# Minibinder variants against a bacterial anti-sigma factor antagonist

The target was a bacterial anti-sigma factor antagonist.

Target sequence: MRNSLKGVRMEVIEKKQDGICILTLSGRLDANSSEEFREKILQIIEDGAKKVILDCENLNYISSAGLRVVLEATKEIKRHEGKIMLCALQDYIKEVFEVAKFDAFLPIGGSVEGALKEF

Starting binder sequence: NFMSEKEFEKMVKERVKKLLKLFKKYGLAKISEEKLAKILREMKKDAENEDEIFLAFAKARDIAIAMN

Folding the sequences together gives this model.
Amino acid sequence: MRNSLKGVRMEVIEKKQDGICILTLSGRLDANSSEEFREKILQIIEDGAKKVILDCENLNYISSAGLRVVLEATKEIKRHEGKIMLCALQDYIKEVFEVAKFDAFLPIGGSVEGALKEF
Amino acid sequence: NFMSEKEFEKMVKERVKKLLKLFKKYGLAKISEEKLAKILREMKKDAENEDEIFLAFAKARDIAIAMN
């Protein structure tokens, strides 16, 4: 049986709390799901969201294509004087981010609750 | 260039070792230090900003995973 990094459908659940848009990411943000996610997050920013939390507790994988989308969204929301924060990253994803030094370019928090206080 | 050759080589040496530990820890890929460093150096030749260097590390991980 071929075990691949594919298979679990990427799901994004949007809600608002205290003027903050919380996007709960579930599954895999990879080459197969990145364009759909890109369209959704850029539309949210264009619609005026200035405070966005990516809740990554159930995000099991993020590829370079997915990281490019997150970086693009971070730049786009900054142009609108807003901010994206990534929270609750699983250990292996967090370690990849630290090795790649993504934390120098992406605001990374520990928990959604903590990030809500920083806005 | 936004980064000197000396700065880039120091970064490569440091991060390649960390990536290999990660690959071993999570069973992601088997790739030599030399081959991984070559991938990163090739991506620098085309990198126009710091973002592209960060994405090079993520892409090197993707490539190493696909090789297994």

All structures and effects described here were predicted by computation, and none was tested experimentally.

## The helix 3 face and the region around target E95

The first design swapped L to P at position 55, in binder helix 3. Relative to the starting sequence, this weakened the predicted association. L55 had rested against target L67, R68 and L71, whereas the variant could not be placed reliably. Proline lacks a backbone amide hydrogen, so it may have distorted the helix as well as removing nonpolar contact.

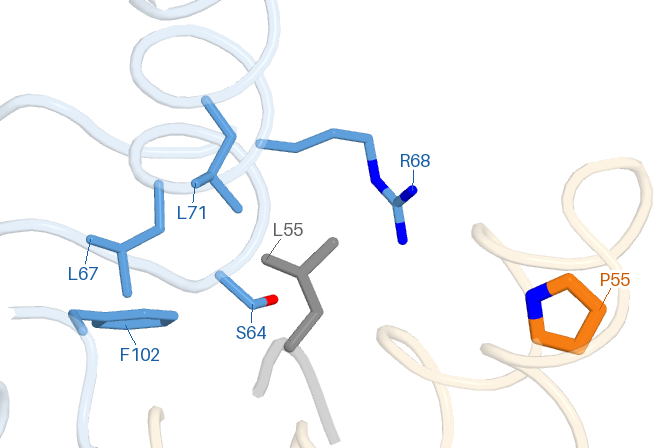
L to P at position 55, overlaid on the parent pose near target L67, R68 and L71, with the old side chain gray, the new one orange and target residues blue. Dashes in these pictures mark polar contacts in a single prediction; a bond that most other predictions lack is treated as absent in the text.

Swapping K to G at position 25, in helix 1, seemed unfavorable to modelled binding. K25 had formed a salt bridge with target E95, and the variant had no dependable pose. Glycine offers no charge to pair with glutamate and also tends to loosen helices.

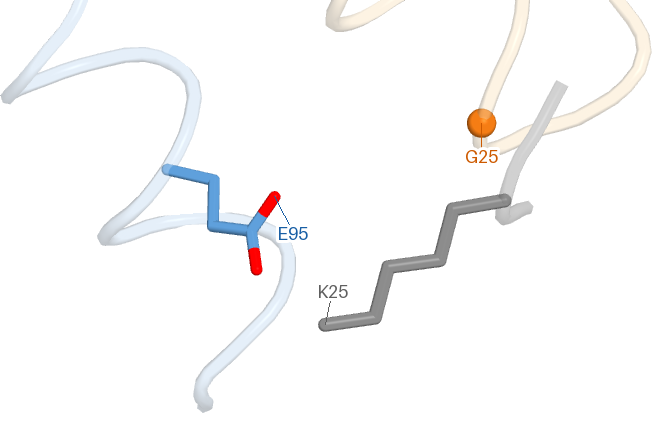
K to G at position 25, with target E95.

The design with L to K at position 28, in a binder loop, was predicted to bind far more strongly than the starting sequence. Leucine had made no lasting target contact, while lysine lay against target Y92. Binder Y26, D51 and F57 gained contacts with target D91, F105 and V99, respectively, although helix 1 lost some packing on target V99 and K101. This design became the parent sequence for the next swaps.

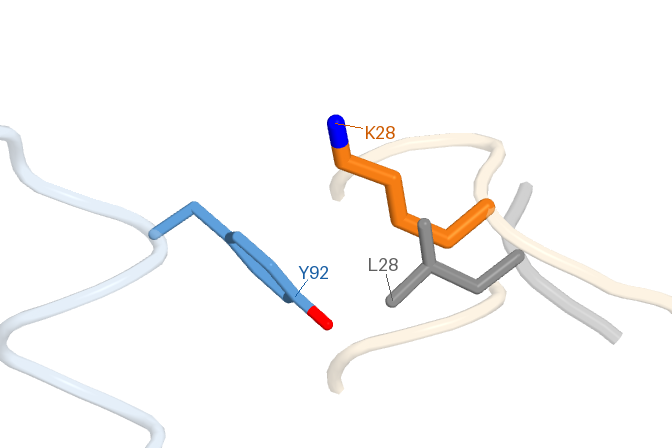
L to K at position 28, with target Y92.

## Polar contacts at target Y61 to S64 and E95

With R to W at position 61, in helix 3, the binder was predicted to fall far short of the parent sequence. R61 had hydrogen-bonded to the backbone of target I62 and touched target Y61 and V96. No reliable pose emerged for the variant, whose rigid indole probably could not reproduce arginine's reach to that backbone.

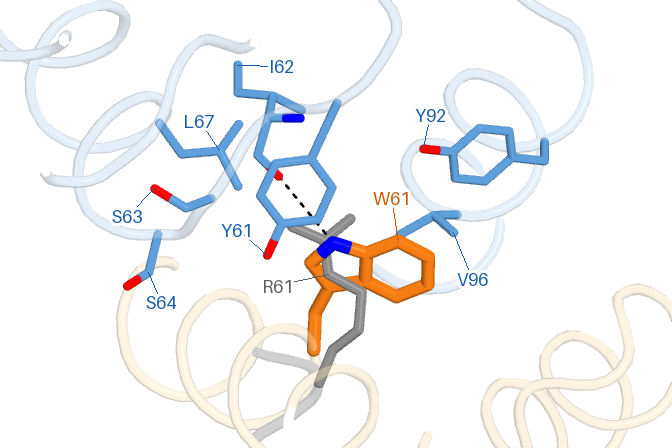
R to W at position 61, near target Y61, I62 and V96.

Relative to the parent sequence, K to H at position 25 greatly weakened the computed association. Lysine had paired with target E95, but the histidine variant's placement was uncertain. Histidine is shorter and mostly uncharged at neutral pH, which likely made it a poor partner for the carboxylate.

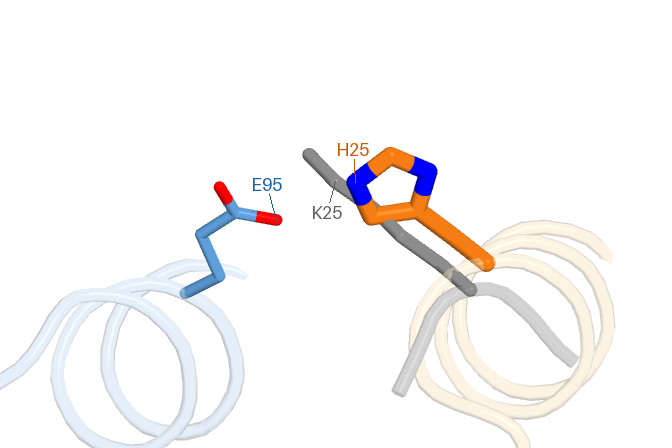
K to H at position 25, with target E95.

The swap of Y to V at position 26, in helix 1, appeared highly unfavorable to predicted binding. Y26 had covered target D91, Y92 and E95 and hydrogen-bonded to E95. The variant had no well-defined pose, plausibly because valine supplies neither a broad ring nor a hydroxyl.

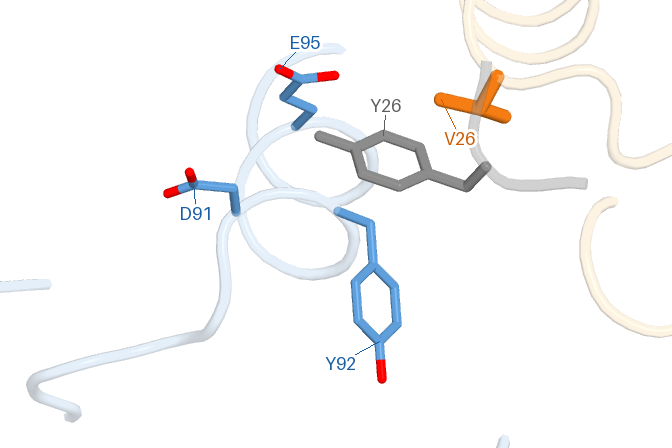
Y to V at position 26, with target D91, Y92 and E95.

The design carrying R to M at position 61 was expected to bind much less strongly than the parent sequence. Methionine still touched target V96, but lost the contact with target Y61 and the hydrogen bond to the I62 backbone, and packing shifted elsewhere. Together with the tryptophan result, this suggested that the site needed arginine's polar tip as well as its length.

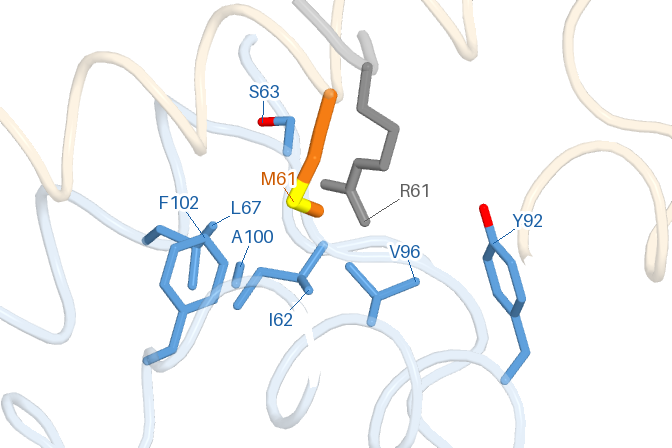
R to M at position 61, near target I62, Y92 and V96.

With D to V at position 62, in helix 3, the modelled binder underperformed the parent sequence by a wide margin. D62 had sat against target S63 and hydrogen-bonded to target Y61 and S64, including the S64 backbone. Valine's side chain cannot accept such bonds, which may explain why no trustworthy pose was found.

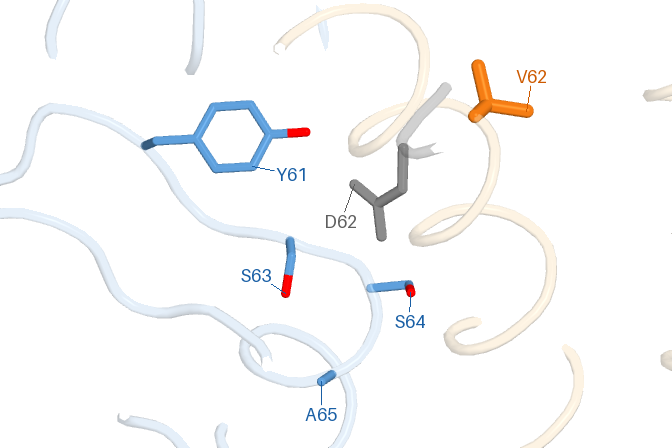
D to V at position 62, overlaid on the parent pose near target Y61, S63 and S64.

## The target surface from Y92 to F105

Relative to the parent sequence, F to R at position 54, in helix 3, strengthened the predicted association. Phenylalanine had nestled among target L67, A100, F102 and F105. Arginine kept the F102 contact, lay along target K101 and hydrogen-bonded to its backbone. That bond may have outweighed the lost packing, which included that of binder E50 and D51 on target F105. The swap was carried forward.

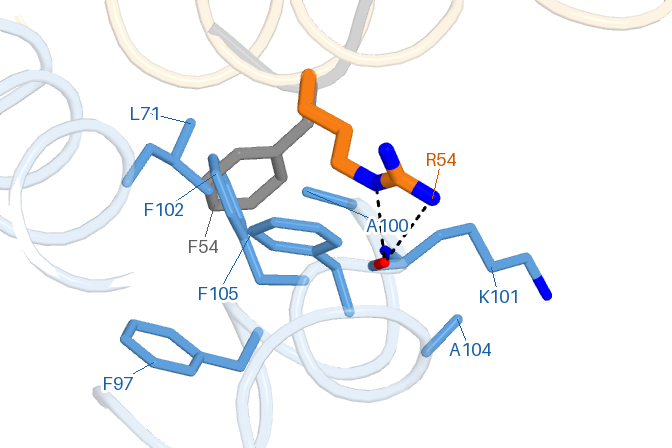
F to R at position 54, near target A100, K101, F102 and F105.

Placed in this new parent sequence, K to I at position 28 seemed very unfavorable to computed binding. The loop residue no longer held its contact with target Y92, and binder F57 came away from target V99 and A100. Like the original leucine, a branched hydrophobic side chain appeared ill suited to this loop.

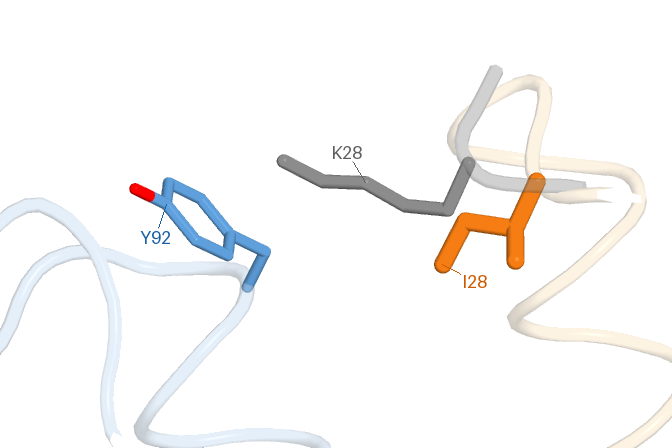
K to I at position 28, with target Y92.

The design with L to F at position 22, in helix 1, was predicted to bind less strongly than the parent sequence. Leucine had touched target E95 and V96, and the ring also reached Y92 and V99. However, binder K18, Y26 and L55 lost contacts with target V99, D91 and L67, respectively, and binder R15 came close to the like-charged target K101. The added bulk may have disturbed the surrounding fit.

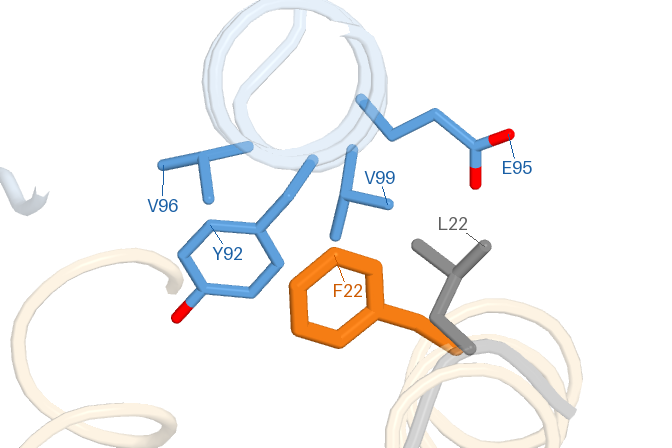
L to F at position 22, with target Y92, E95, V96 and V99.

With K to M at position 25, predicted binding fell well below that of the parent sequence. Methionine only grazed target E95, where lysine had formed a salt bridge. Binder Y26 also lost packing on E95, as did binder R61 and I65 on target Y61. Since methionine is close to lysine in size, the missing charge was the likeliest cause, consistent with the glycine and histidine designs.

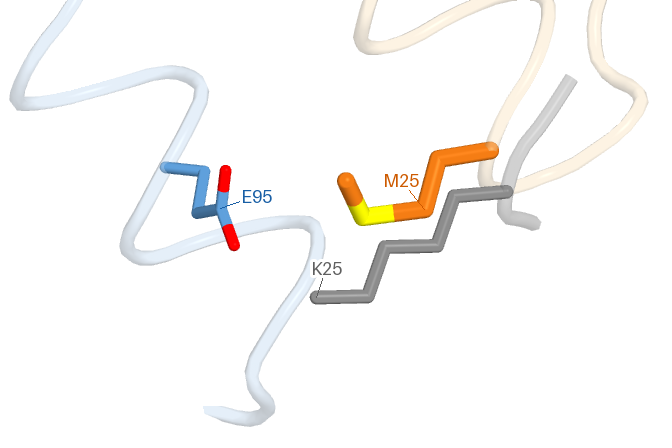
K to M at position 25, with target E95.

Compared with the parent sequence, K to V at position 18, in helix 1, weakened the modelled association. Both side chains touched target V99. Elsewhere, binder D51 and R54 gained contacts with target L71 and F105, and binder R61 exchanged packing on target Y61 for a hydrogen bond to Y92. These changes did not readily explain the decline.

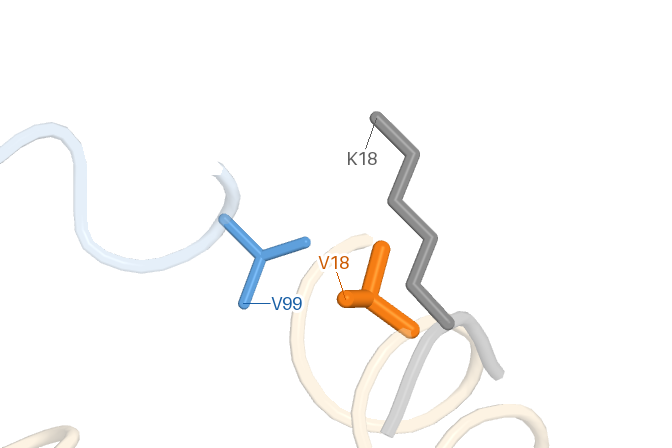
K to V at position 18, with target V99.

The swap of K to W at position 18 appeared strongly unfavorable to predicted binding. Tryptophan also kept the contact with target V99, and the same gains appeared elsewhere, so the contacts again left the result unexplained. Both replacements removed a flexible, charged side chain, which may have suited this position better than a hydrophobic one.

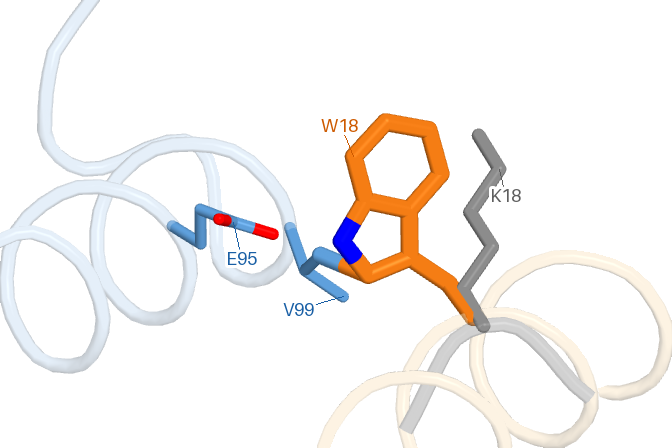
K to W at position 18, with target E95 and V99.

The design carrying F to I at position 57, in helix 3, was computed to bind more strongly than the parent sequence. Isoleucine retained the contacts with target V99 and A100 and added K101. Binder R15 gained a hydrogen bond to the target V99 backbone and contact with K101, while binder L19 reached V99. The smaller side chain may have let helix 1 settle closer, offsetting contacts lost at target Y61 and L67. The swap was kept.

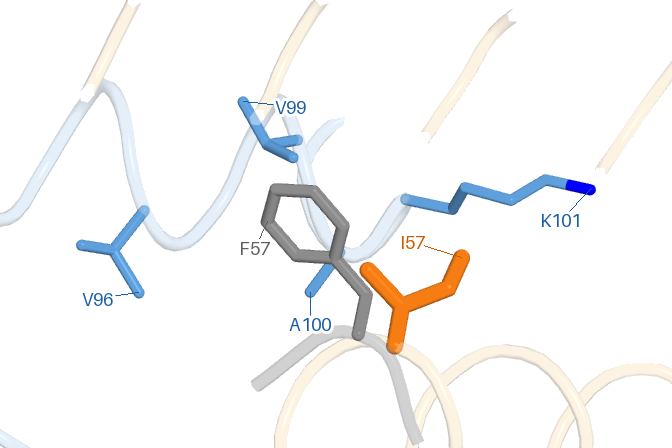
F to I at position 57, near target V99, A100 and K101.

## Helix 3 against the target loops

With D to L at position 62, the binder was predicted to trail the updated parent sequence by a long way. Aspartate had lain against target S63 and S64, hydrogen-bonding to both the side chain and backbone of S64. The leucine variant could not be positioned with confidence. As with valine, a nonpolar group probably left these polar partners unsatisfied.

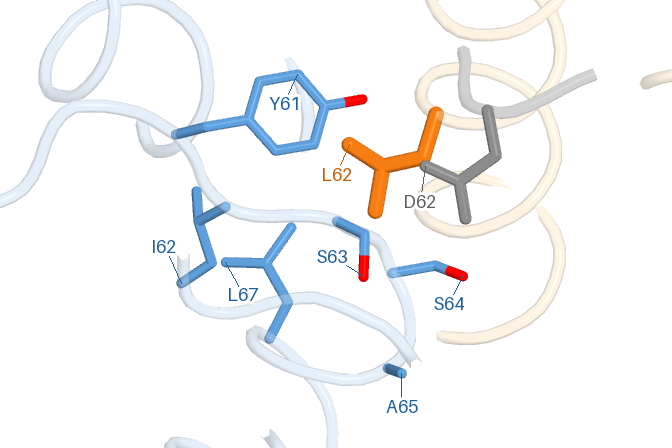
D to L at position 62, overlaid on the parent pose near target Y61, S63 and S64.

Relative to the parent sequence, R to Y at position 54 weakened the predicted association. Tyrosine kept the contacts with target K101, F102 and F105 and added A100, but lacked the hydrogen bond to the K101 backbone. Target K101 also lost its salt bridge with binder E50 and its contact with binder I57. As in the comparison with phenylalanine, polar bonding seemed to matter more here than broader packing.

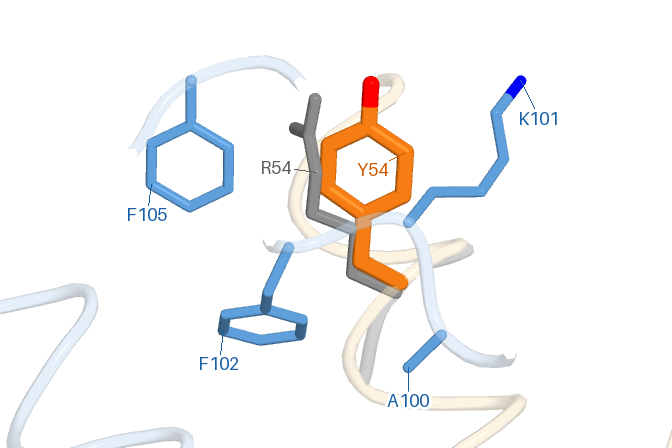
R to Y at position 54, with target A100, K101, F102 and F105.

## Helix 2 and the binder loop near target Y92

Swapping M to Q at position 43, in helix 2, seemed favorable to modelled binding. Neither residue made a persistent target contact, so the interface offered no explanation. An effect of the more polar glutamine on the binder's own fold was one possibility. This design became the parent sequence.

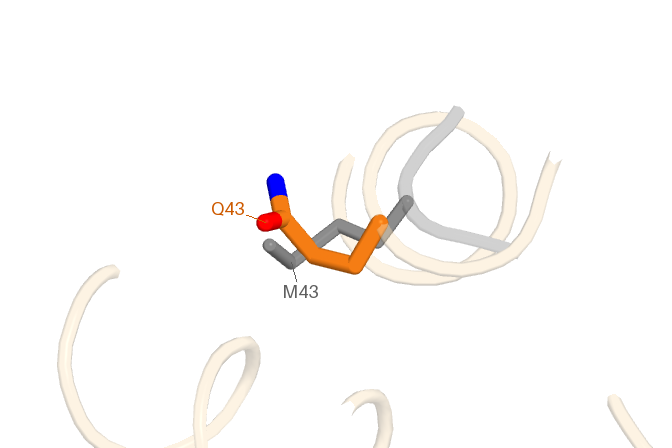
M to Q at position 43, with no target residue near enough to draw.

The design with K to P at position 28 was predicted to bind about as strongly as the parent sequence. Proline gave up lysine's contact with target Y92, and binder Y26 and K59 lost contacts with target D91 and S64. The Y92 contact therefore seemed dispensable, and lysine's advantage over leucine and isoleucine may have come from avoiding a large hydrophobic group in the loop. Lysine was retained.

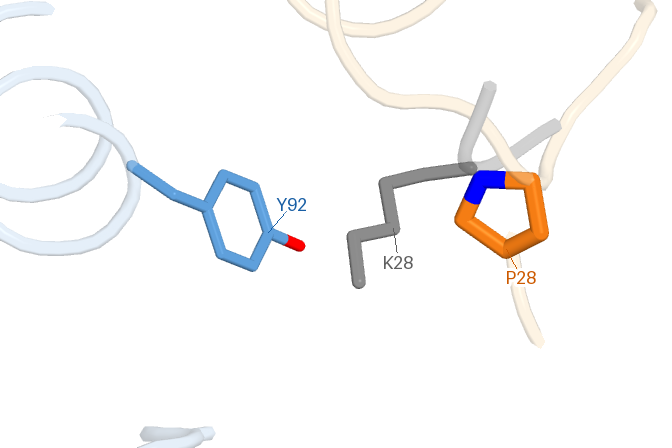
K to P at position 28, with target Y92.

## The interface as a whole

The best design combined L to K at position 28, M to Q at position 43, F to R at position 54 and F to I at position 57. Its interface was modelled with confidence, and its predicted binding far exceeded that of the starting sequence.

Final binder sequence: NFMSEKEFEKMVKERVKKLLKLFKKYGKAKISEEKLAKILREQKKDAENEDEIRLAIAKARDIAIAMN

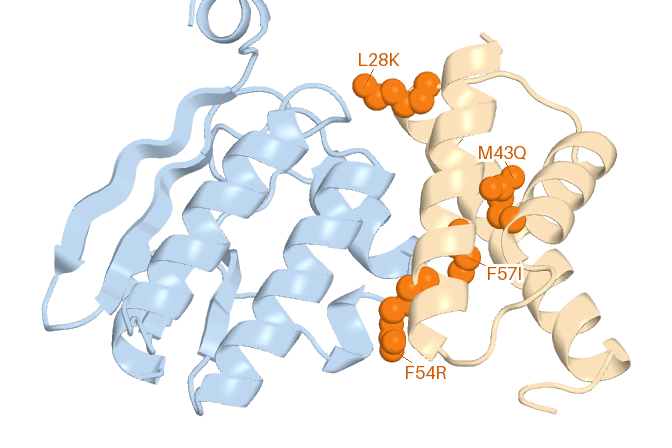
The final complex, with the target pale blue, the binder pale orange and side chains that differ from the start as orange spheres.

The predictions favored polar anchors around closely fitted nonpolar packing. On binder helix 1, this meant a positive K25 and a hydrogen-bonding aromatic Y26 facing target E95. On helix 3, it meant long hydrogen-bond donors, R54 and R61, reaching the target backbone at K101 and I62, and a short acceptor, D62, meeting target S64. Among these anchors, medium-sized aliphatic residues served well at binder positions 22, 55 and 57. Lysine was preferred at position 18, glutamine at 43, and either lysine or proline at 28.

The predictions disfavored removing the charge at binder positions 18, 25, 61 or 62, placing proline at helical position 55, and using leucine or isoleucine at loop position 28. They also favored avoiding aromatic rings at positions 22, 54 and 57, even where a ring touched more of the target.